# Mutating a minibinder against a bacterial YdhG-like protein

The binder covered a mixed surface of strands, loops and helix on its target, a bacterial YdhG-like domain-containing protein. Tyrosines and nonpolar side chains made up much of this patch, with charged and small polar residues among them.

Target sequence: MADAKTKPTAASVDEYLASRATAQQLVDCHAIMAICARVTGHPPVMWGPSIVGFGSYSYRYDSGHSGTSCLTGLAVRGKELVVYLMVEDPAQMELLTRLGKHRRTAACLYLKRLADVDTAVLEQLIAASVADLQRRYPGATPA

Starting minibinder, 65 residues in three helices: MKDIQDDIDYFEKSIAEIAKQDPSSAEELKEILEELIKALKSGNSSTVFSLFMQMDIKIDSYFDD

Predicted starting complex, target first:
Amino acid sequence: MADAKTKPTAASVDEYLASRATAQQLVDCHAIMAICARVTGHPPVMWGPSIVGFGSYSYRYDSGHSGTSCLTGLAVRGKELVVYLMVEDPAQMELLTRLGKHRRTAACLYLKRLADVDTAVLEQLIAASVADLQRRYPGATPA
Amino acid sequence: MKDIQDDIDYFEKSIAEIAKQDPSSAEELKEILEELIKALKSGNSSTVFSLFMQMDIKIDSYFDD
Repeated sequence: MADAKTKPTAASVDEYLASRATAQQLVDCHAIMAICARVTGHPPVMWGPSIVGFGSYSYRYDSGHSGTSCLTGLAVRGKELVVYLMVEDPAQMELLTRLGKHRRTAACLYLKRLADVDTAVLEQLIAASVADLQRRYPGATPA
Repeated sequence: MKDIQDDIDYFEKSIAEIAKQDPSSAEELKEILEELIKALKSGNSSTVFSLFMQMDIKIDSYFDD
């Protein structure tokens, strides 16, 4: 029975970063990882072959399927760094206007390099997203 | 803009590719994508984030370099 690779793995975060990141991206990744570890209280763990995740939460679909996701994380995607976070309320939208150079999708913040953004604002965005997830999924983890 | 549709198109293309090697996983991903589209239409941000992240993690696991 094939297992989907949606769970954390034992794969080395350091080996992943060395294989994907430029020297500048590596410095930036470590800085972002320090923020994520501080905010979540969890160490970095590989989720699949290319996603560095921090923390976890469990959920269940109405169909009865269950899954886990990380609270936040990062990936190296070509010339961009990806930070996984959600932006929901007006205060978070205000933070984005002060962040610096970025683009985003529904669940991703894309940065070319960390020097383009205010890292204190980035930390606030990550913290707000993690807090929202923890509020919505308050440890209702099946035993 | 078309950022959301670009995400949906990427997921649909990726699912079609996965179906070539693992049809049952592709069917599961289709169900998750349908729920994601419903959450996008209703503006349920936390559900969008959870399902988007799940899609991204699962798809990434199949296209490992």

All structures and changes in binding described here came from computational prediction, and none was measured at the bench. A script chose the mutations, making each mutant from the running best. Mutated positions always belong to the binder.

## 1. F49I and I57K

In helix 3, F49 lay against target Y84, L85, M86, A107 and L133, while I57 touched target T6 and I51. Replacing both was predicted to be damaging, and the starting design stayed. The mutant could not be placed reliably on the target. Lost nonpolar packing was a plausible cause, though neither mutation could be singled out.

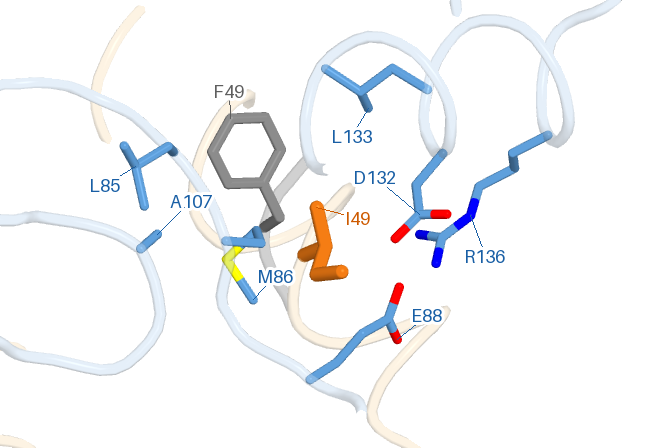
F49I, with the old side chain in gray, the new one in orange, and target residues including L85, M86 and L133 in blue. The close-ups each come from a single predicted structure, whose polar contacts are dashed; a bond that most other predictions lack is treated as absent in the text.

## 2. L51I

L51, in helix 3, rested on target Y61. The prediction was that isoleucine would be tolerated without benefit, so it was not kept. I51 still touched that tyrosine, as did binder T47 now, suggesting that either isomer could cover the ring.

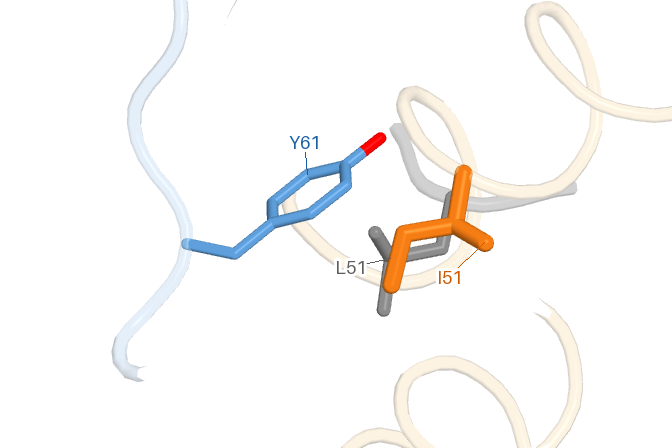
L51I beside target Y61.

## 3. D60A and D65Q

D60 in helix 3 hydrogen-bonded to target S50, and the terminal D65 had no lasting partner. This pair was predicted to be advantageous and became the running best. A60 touched target P49, and Q65 made a backbone hydrogen bond to target R20. Binder E35 gained hydrogen bonds to target S63 and H65, and binder T47 met target Y61. Shedding negative charge may have helped, but the credit could not be divided.

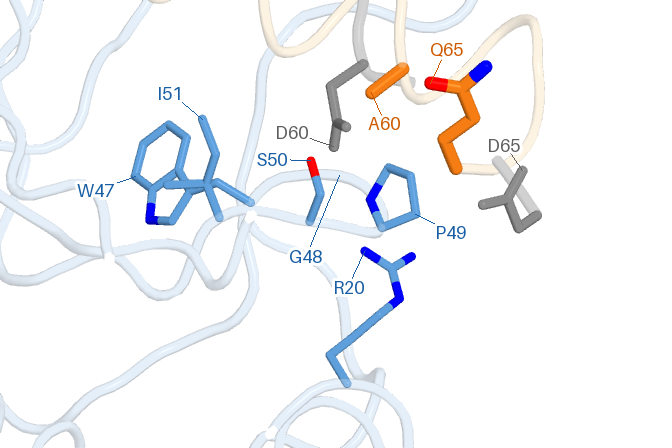
D60A and D65Q with target R20, P49 and S50.

## 4. A60H

The new alanine touched target P49. Histidine in its place was predicted to be advantageous and was carried forward. H60 lay against target R77 and hydrogen-bonded to it, while binder D64 gained a salt bridge to that arginine and a hydrogen bond to target S50. Histidine probably supplied reach and polarity that a methyl group lacks.

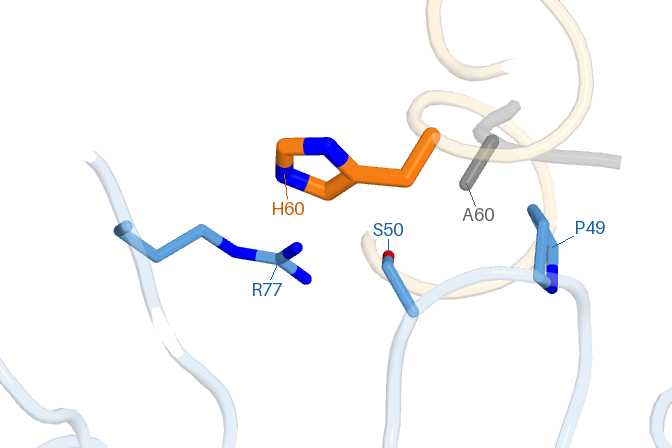
A60H with target P49, S50 and R77.

## 5. I4E and D56P

I4 in helix 1 grazed target A106. D56 in helix 3 formed a salt bridge with target R77 and a hydrogen bond with target Y84. Predicted to be severely damaging, the mutant was discarded. No dependable binding arrangement emerged. Proline removes the carboxylate and tends to break helices, making it the likelier culprit, although I4E could have contributed.

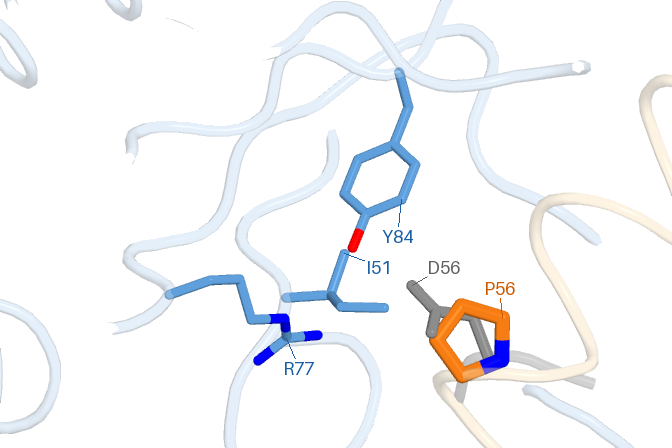
D56P laid onto the earlier design's pose, with target I51, R77 and Y84.

## 6. I32H

I32, in helix 2, only brushed target H65. Histidine here was predicted to be damaging and was dropped. H32 made the same faint contact, but binder E35 lost its packing with target H65, and binder S50 traded target Y61 for Y137. The cost may therefore have been indirect.

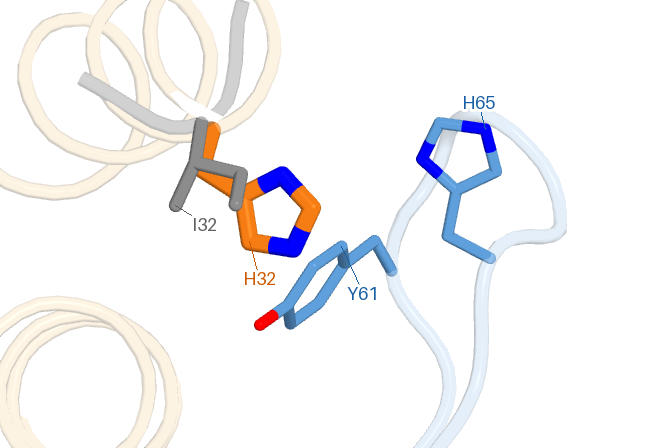
I32H near target Y61 and H65.

## 7. I57L

I57 in helix 3 sat against target T6, W47 and I51. Leucine was predicted to be damaging, so isoleucine stayed. L57 kept target W47 and I51 but lost T6, and binder F49 lost target L71. Side-chain shape seemed to matter here beyond hydrophobicity.

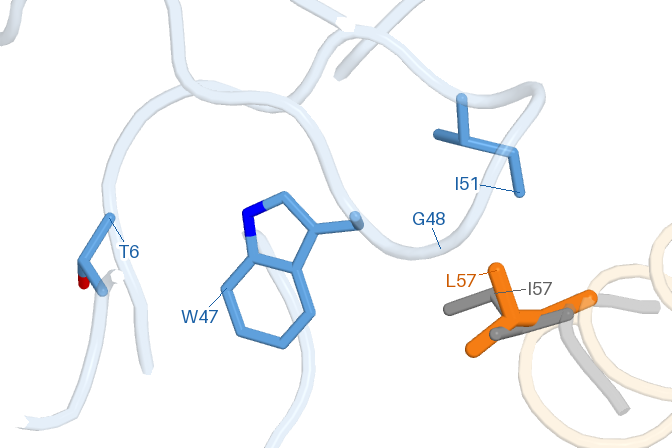
I57L with target T6, W47 and I51.

## 8. E28V and Y62K

E28 in helix 2 had no persistent target contact, while Y62 in helix 3 touched target M1. The mutations were predicted to be tolerated, leaving the running best unchanged. Neither new residue engaged the target, which suggested that the contact with its N-terminus was dispensable.

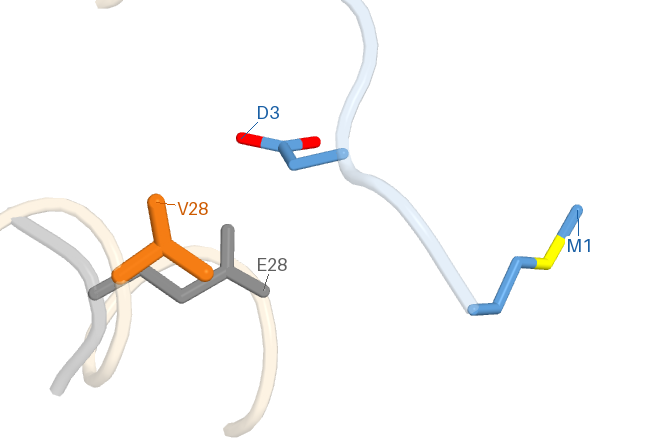
E28V with target M1 and D3.

## 9. S46W

S46, early in helix 3, nestled against target M86, R136 and Y137. The model predicted tryptophan to be damaging, and it was set aside. W46 touched the same residues, but binder F49 lost target L71 and binder S50 lost its hydrogen bond to target Y61. The large ring may have pushed its neighbours out of position.

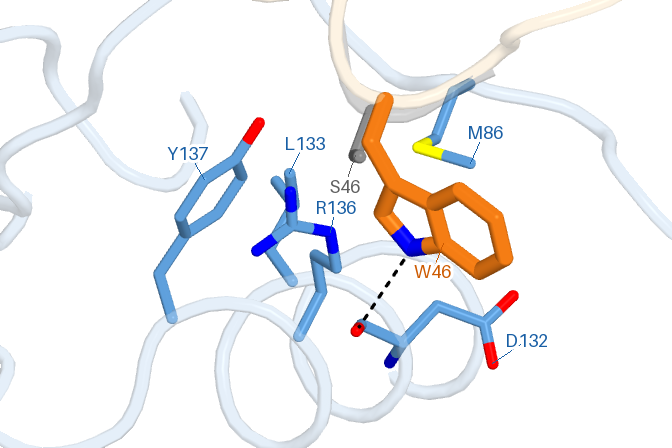
S46W among target M86, R136 and Y137.

## 10. S25L and S46K

S25 in helix 2 had no regular partner, and S46 touched target M86, R136 and Y137. Together the mutations were predicted to be damaging, and neither was kept. K46 added target D132 and L133 and a salt bridge to target E88. However, binder E35 lost target S63 and H65, and binder F49 lost target Y57. Crowding at position 46 would fit the tryptophan result, though S25L was not excluded.

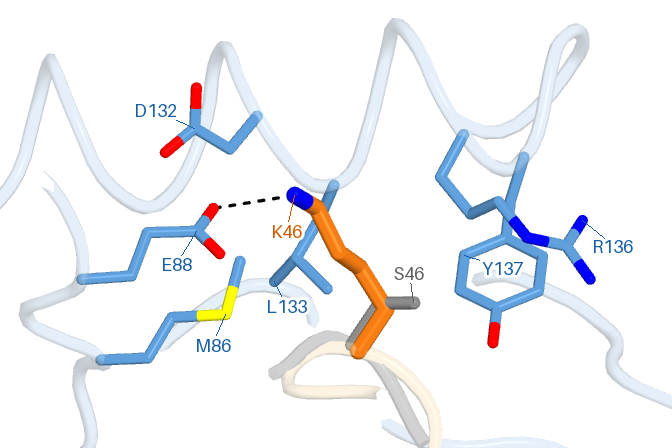
S46K with target M86, E88, D132, L133, R136 and Y137.

## 11. E35Q and H60L

E35 in helix 2 hydrogen-bonded to target S63 and touched H65, while H60 engaged target R77. The running best survived, as this pair was predicted to be damaging. Q35 moved to target Y61, L60 settled on target S50 and I51, and binder D64 lost its salt bridge to target R77. The new packing apparently could not replace the polar links lost at either or both sites.

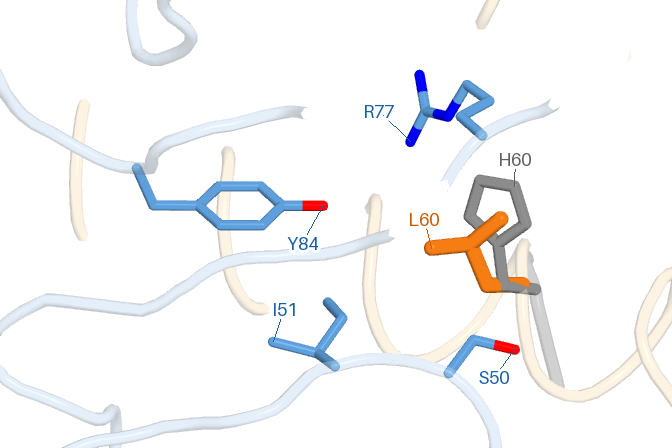
H60L with target S50, I51 and R77.

## 12. D7N and I32G

D7 in helix 1 hydrogen-bonded to target T105 and the backbone of A106, and I32 skimmed target H65. The combination was predicted to be highly damaging and was rejected. N7 only grazed target T105 and Y110, and G32 had no stable contact. Asparagine may have accepted hydrogen bonds less well than aspartate, and glycine may have loosened helix 2.

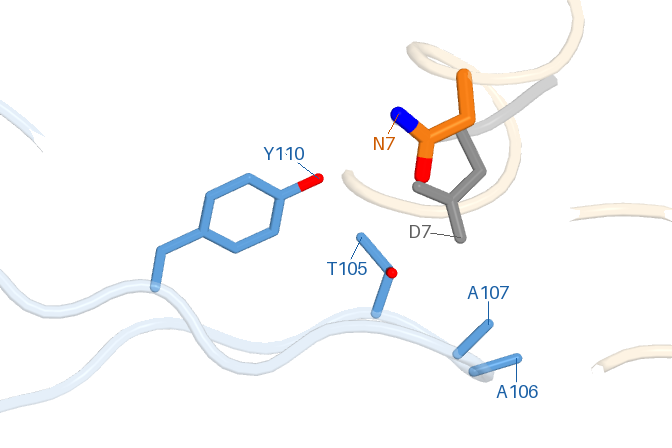
D7N beside target T105, A106 and Y110.

## 13. F49Q and S50Q

F49 occupied a pocket of target Y57, L71, Y84, L85, M86, A107 and L133. Binder S50 hydrogen-bonded to target Y57 and Y61. Glutamines at both were predicted to be severely damaging and went no further. The binder shifted, leaving Q49 against target M86 and E88 and Q50 bonded to target Y137. A polar amide probably suited the pocket poorly, although extra bulk at position 50 could also have mattered.

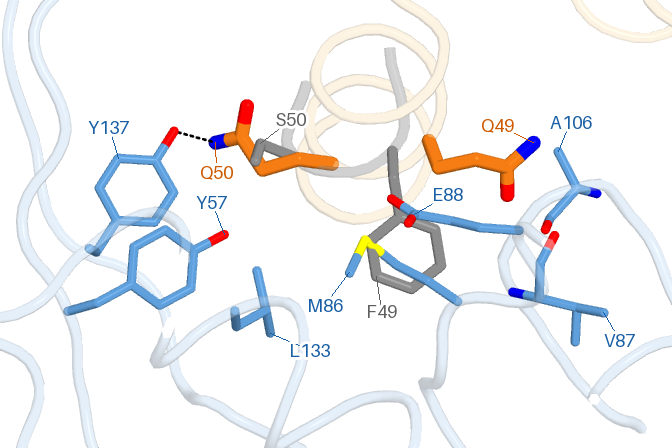
F49Q and S50Q with target Y57, M86, E88 and Y137, the old binder laid onto the new pose.

## 14. K58E and H60E

In helix 3, K58 brushed target K5 and H60 hydrogen-bonded to target R77. The glutamates were predicted to be tolerated, about level with the running best, and were not adopted. E58 touched target K5 and T6. E60 formed a salt bridge with target R77 and a hydrogen bond with target S50, so it plausibly stood in for histidine.

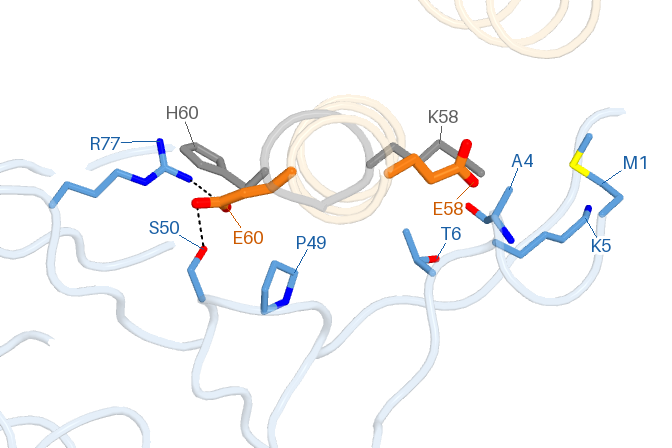
K58E and H60E with target K5, T6, S50 and R77.

## 15. D3L

Binder D3, in helix 1, leaned on target R104 and T105. Leucine came out as neutral in the prediction and was not retained. L3 had no consistent target contact, implying that the aspartate's contacts contributed little.

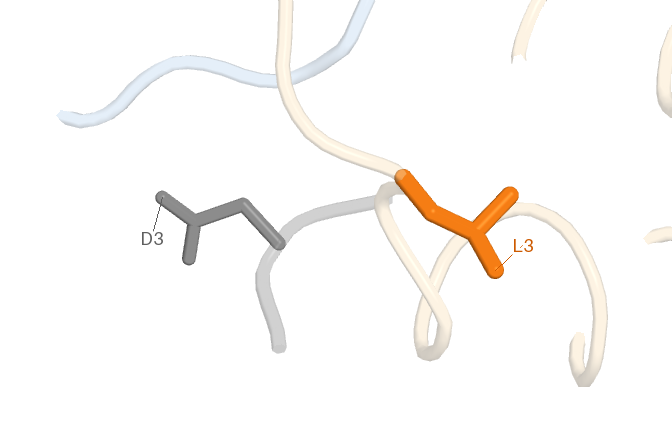
D3L, the old binder laid onto the new pose, with no target residue near enough to draw.

## 16. S61M and D64E

Late in helix 3, S61 lightly touched target G48 and P49. D64 formed salt bridges with target R20 and R77 and hydrogen-bonded to target S50. This mutant was predicted to be strongly damaging and was dropped. M61 reached target K5 and P49. E64 kept target R20 and touched P49 but lost R77 and S50. Either longer side chain might have disturbed this polar network.

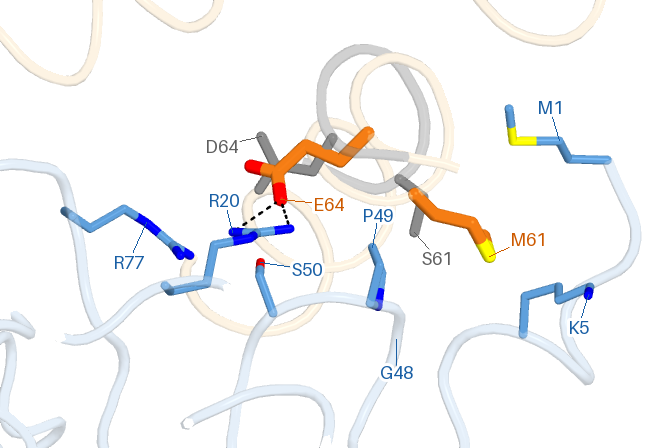
S61M and D64E with target K5, R20, P49, S50 and R77.

## 17. F49I

F49, seated in the pocket around target Y84, M86 and L133, was now mutated alone. Isoleucine was predicted to be severely damaging, so phenylalanine remained. The binder adopted a different pose, with I49 touching only target M86 and E88. This isolated the importance of position 49, where a short, branched side chain apparently could not fill the ring's space.

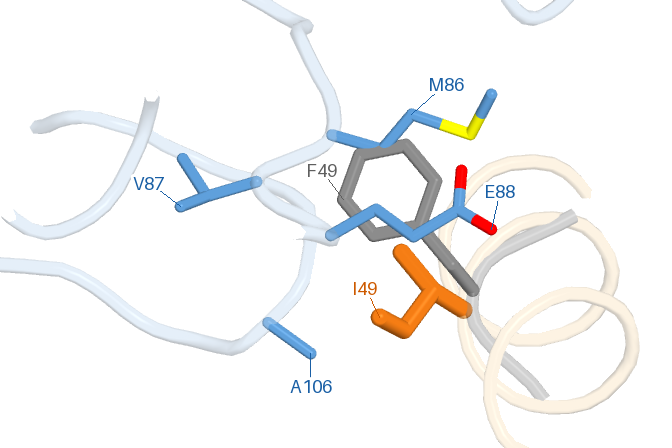
F49I with target M86 and E88, the old binder laid onto the new pose.

## 18. D7N and F49M

D7 bonded to target T105 and A106, and F49 filled its pocket beside target Y84. The pair was predicted to be very damaging and was discarded. In a shifted pose, N7 made only glancing contact, and M49 lay on target M86, E88 and A106. Flexible methionine seemed a poor substitute for the ring, though its effect was inseparable from that of D7N.

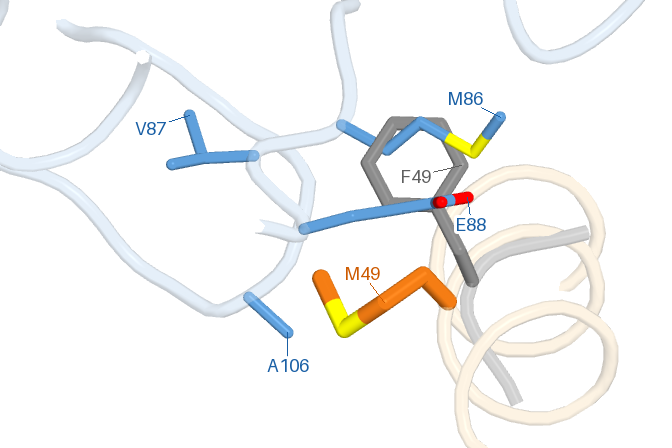
F49M with target M86, E88 and A106, the old binder laid onto the new pose.

## 19. M1D and Y62W

The binder's M1 had no sustained target contact, while Y62 in helix 3 touched the target's own M1. These mutations were predicted to be advantageous and were both kept. Neither D1 nor W62 held onto the target, while binder D3, I57 and D64 lost target R104, T6 and R77, respectively. The contacts did not explain the gain.

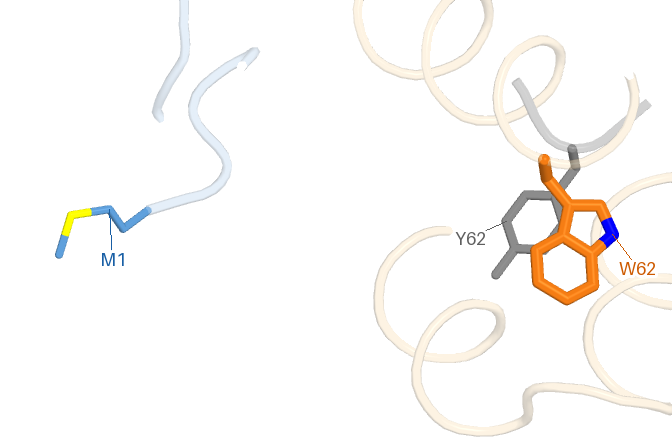
Y62W with target M1.

## The overall best design

Mutant 19 was the overall best, carrying M1D, D60H, Y62W and D65Q relative to the start. Its predicted binding was far better than the starting design's, and its interface was modelled with confidence.

Final sequence: DKDIQDDIDYFEKSIAEIAKQDPSSAEELKEILEELIKALKSGNSSTVFSLFMQMDIKIHSWFDQ

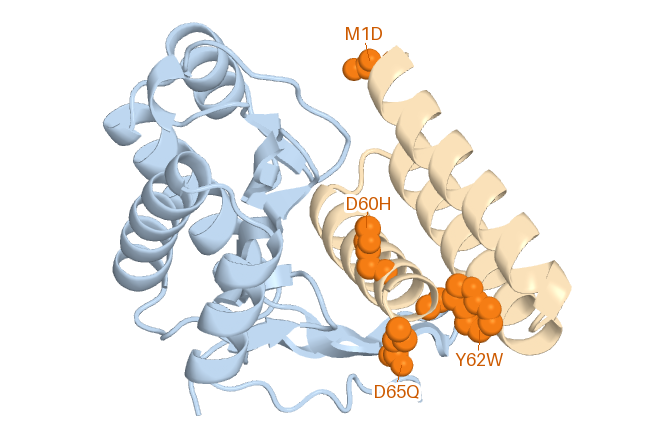
The whole final complex, with the target pale blue, the binder pale orange and side chains that differ from the start as orange spheres.

## What this target wants from a binder

The predictions favor an interface carried by helix 3, with phenylalanine at binder position 49 in the pocket around target Y84, M86 and L133. Beside it, they favor small residues: binder S46 against target M86, R136 and Y137, and binder S50 bonding to target Y57 and Y61. Position 51 accepts leucine or isoleucine, whereas position 57 prefers isoleucine.

Farther along, the predictions favor polar partners for the target's arginines: aspartate at 56 and histidine, or possibly glutamate, at 60 for target R77, and aspartate at 64 for target R20. Binder D7 and E35 add hydrogen bonds to target T105 and S63. Support for these acidic residues came only from paired mutations and is less certain.

The predictions argue against replacing the ring at 49, adding bulk at 46 or putting histidine at 32, and probably against proline or glycine within the helices. Peripheral binder positions 1, 3, 28, 62 and 65 appear to leave the most room for variation.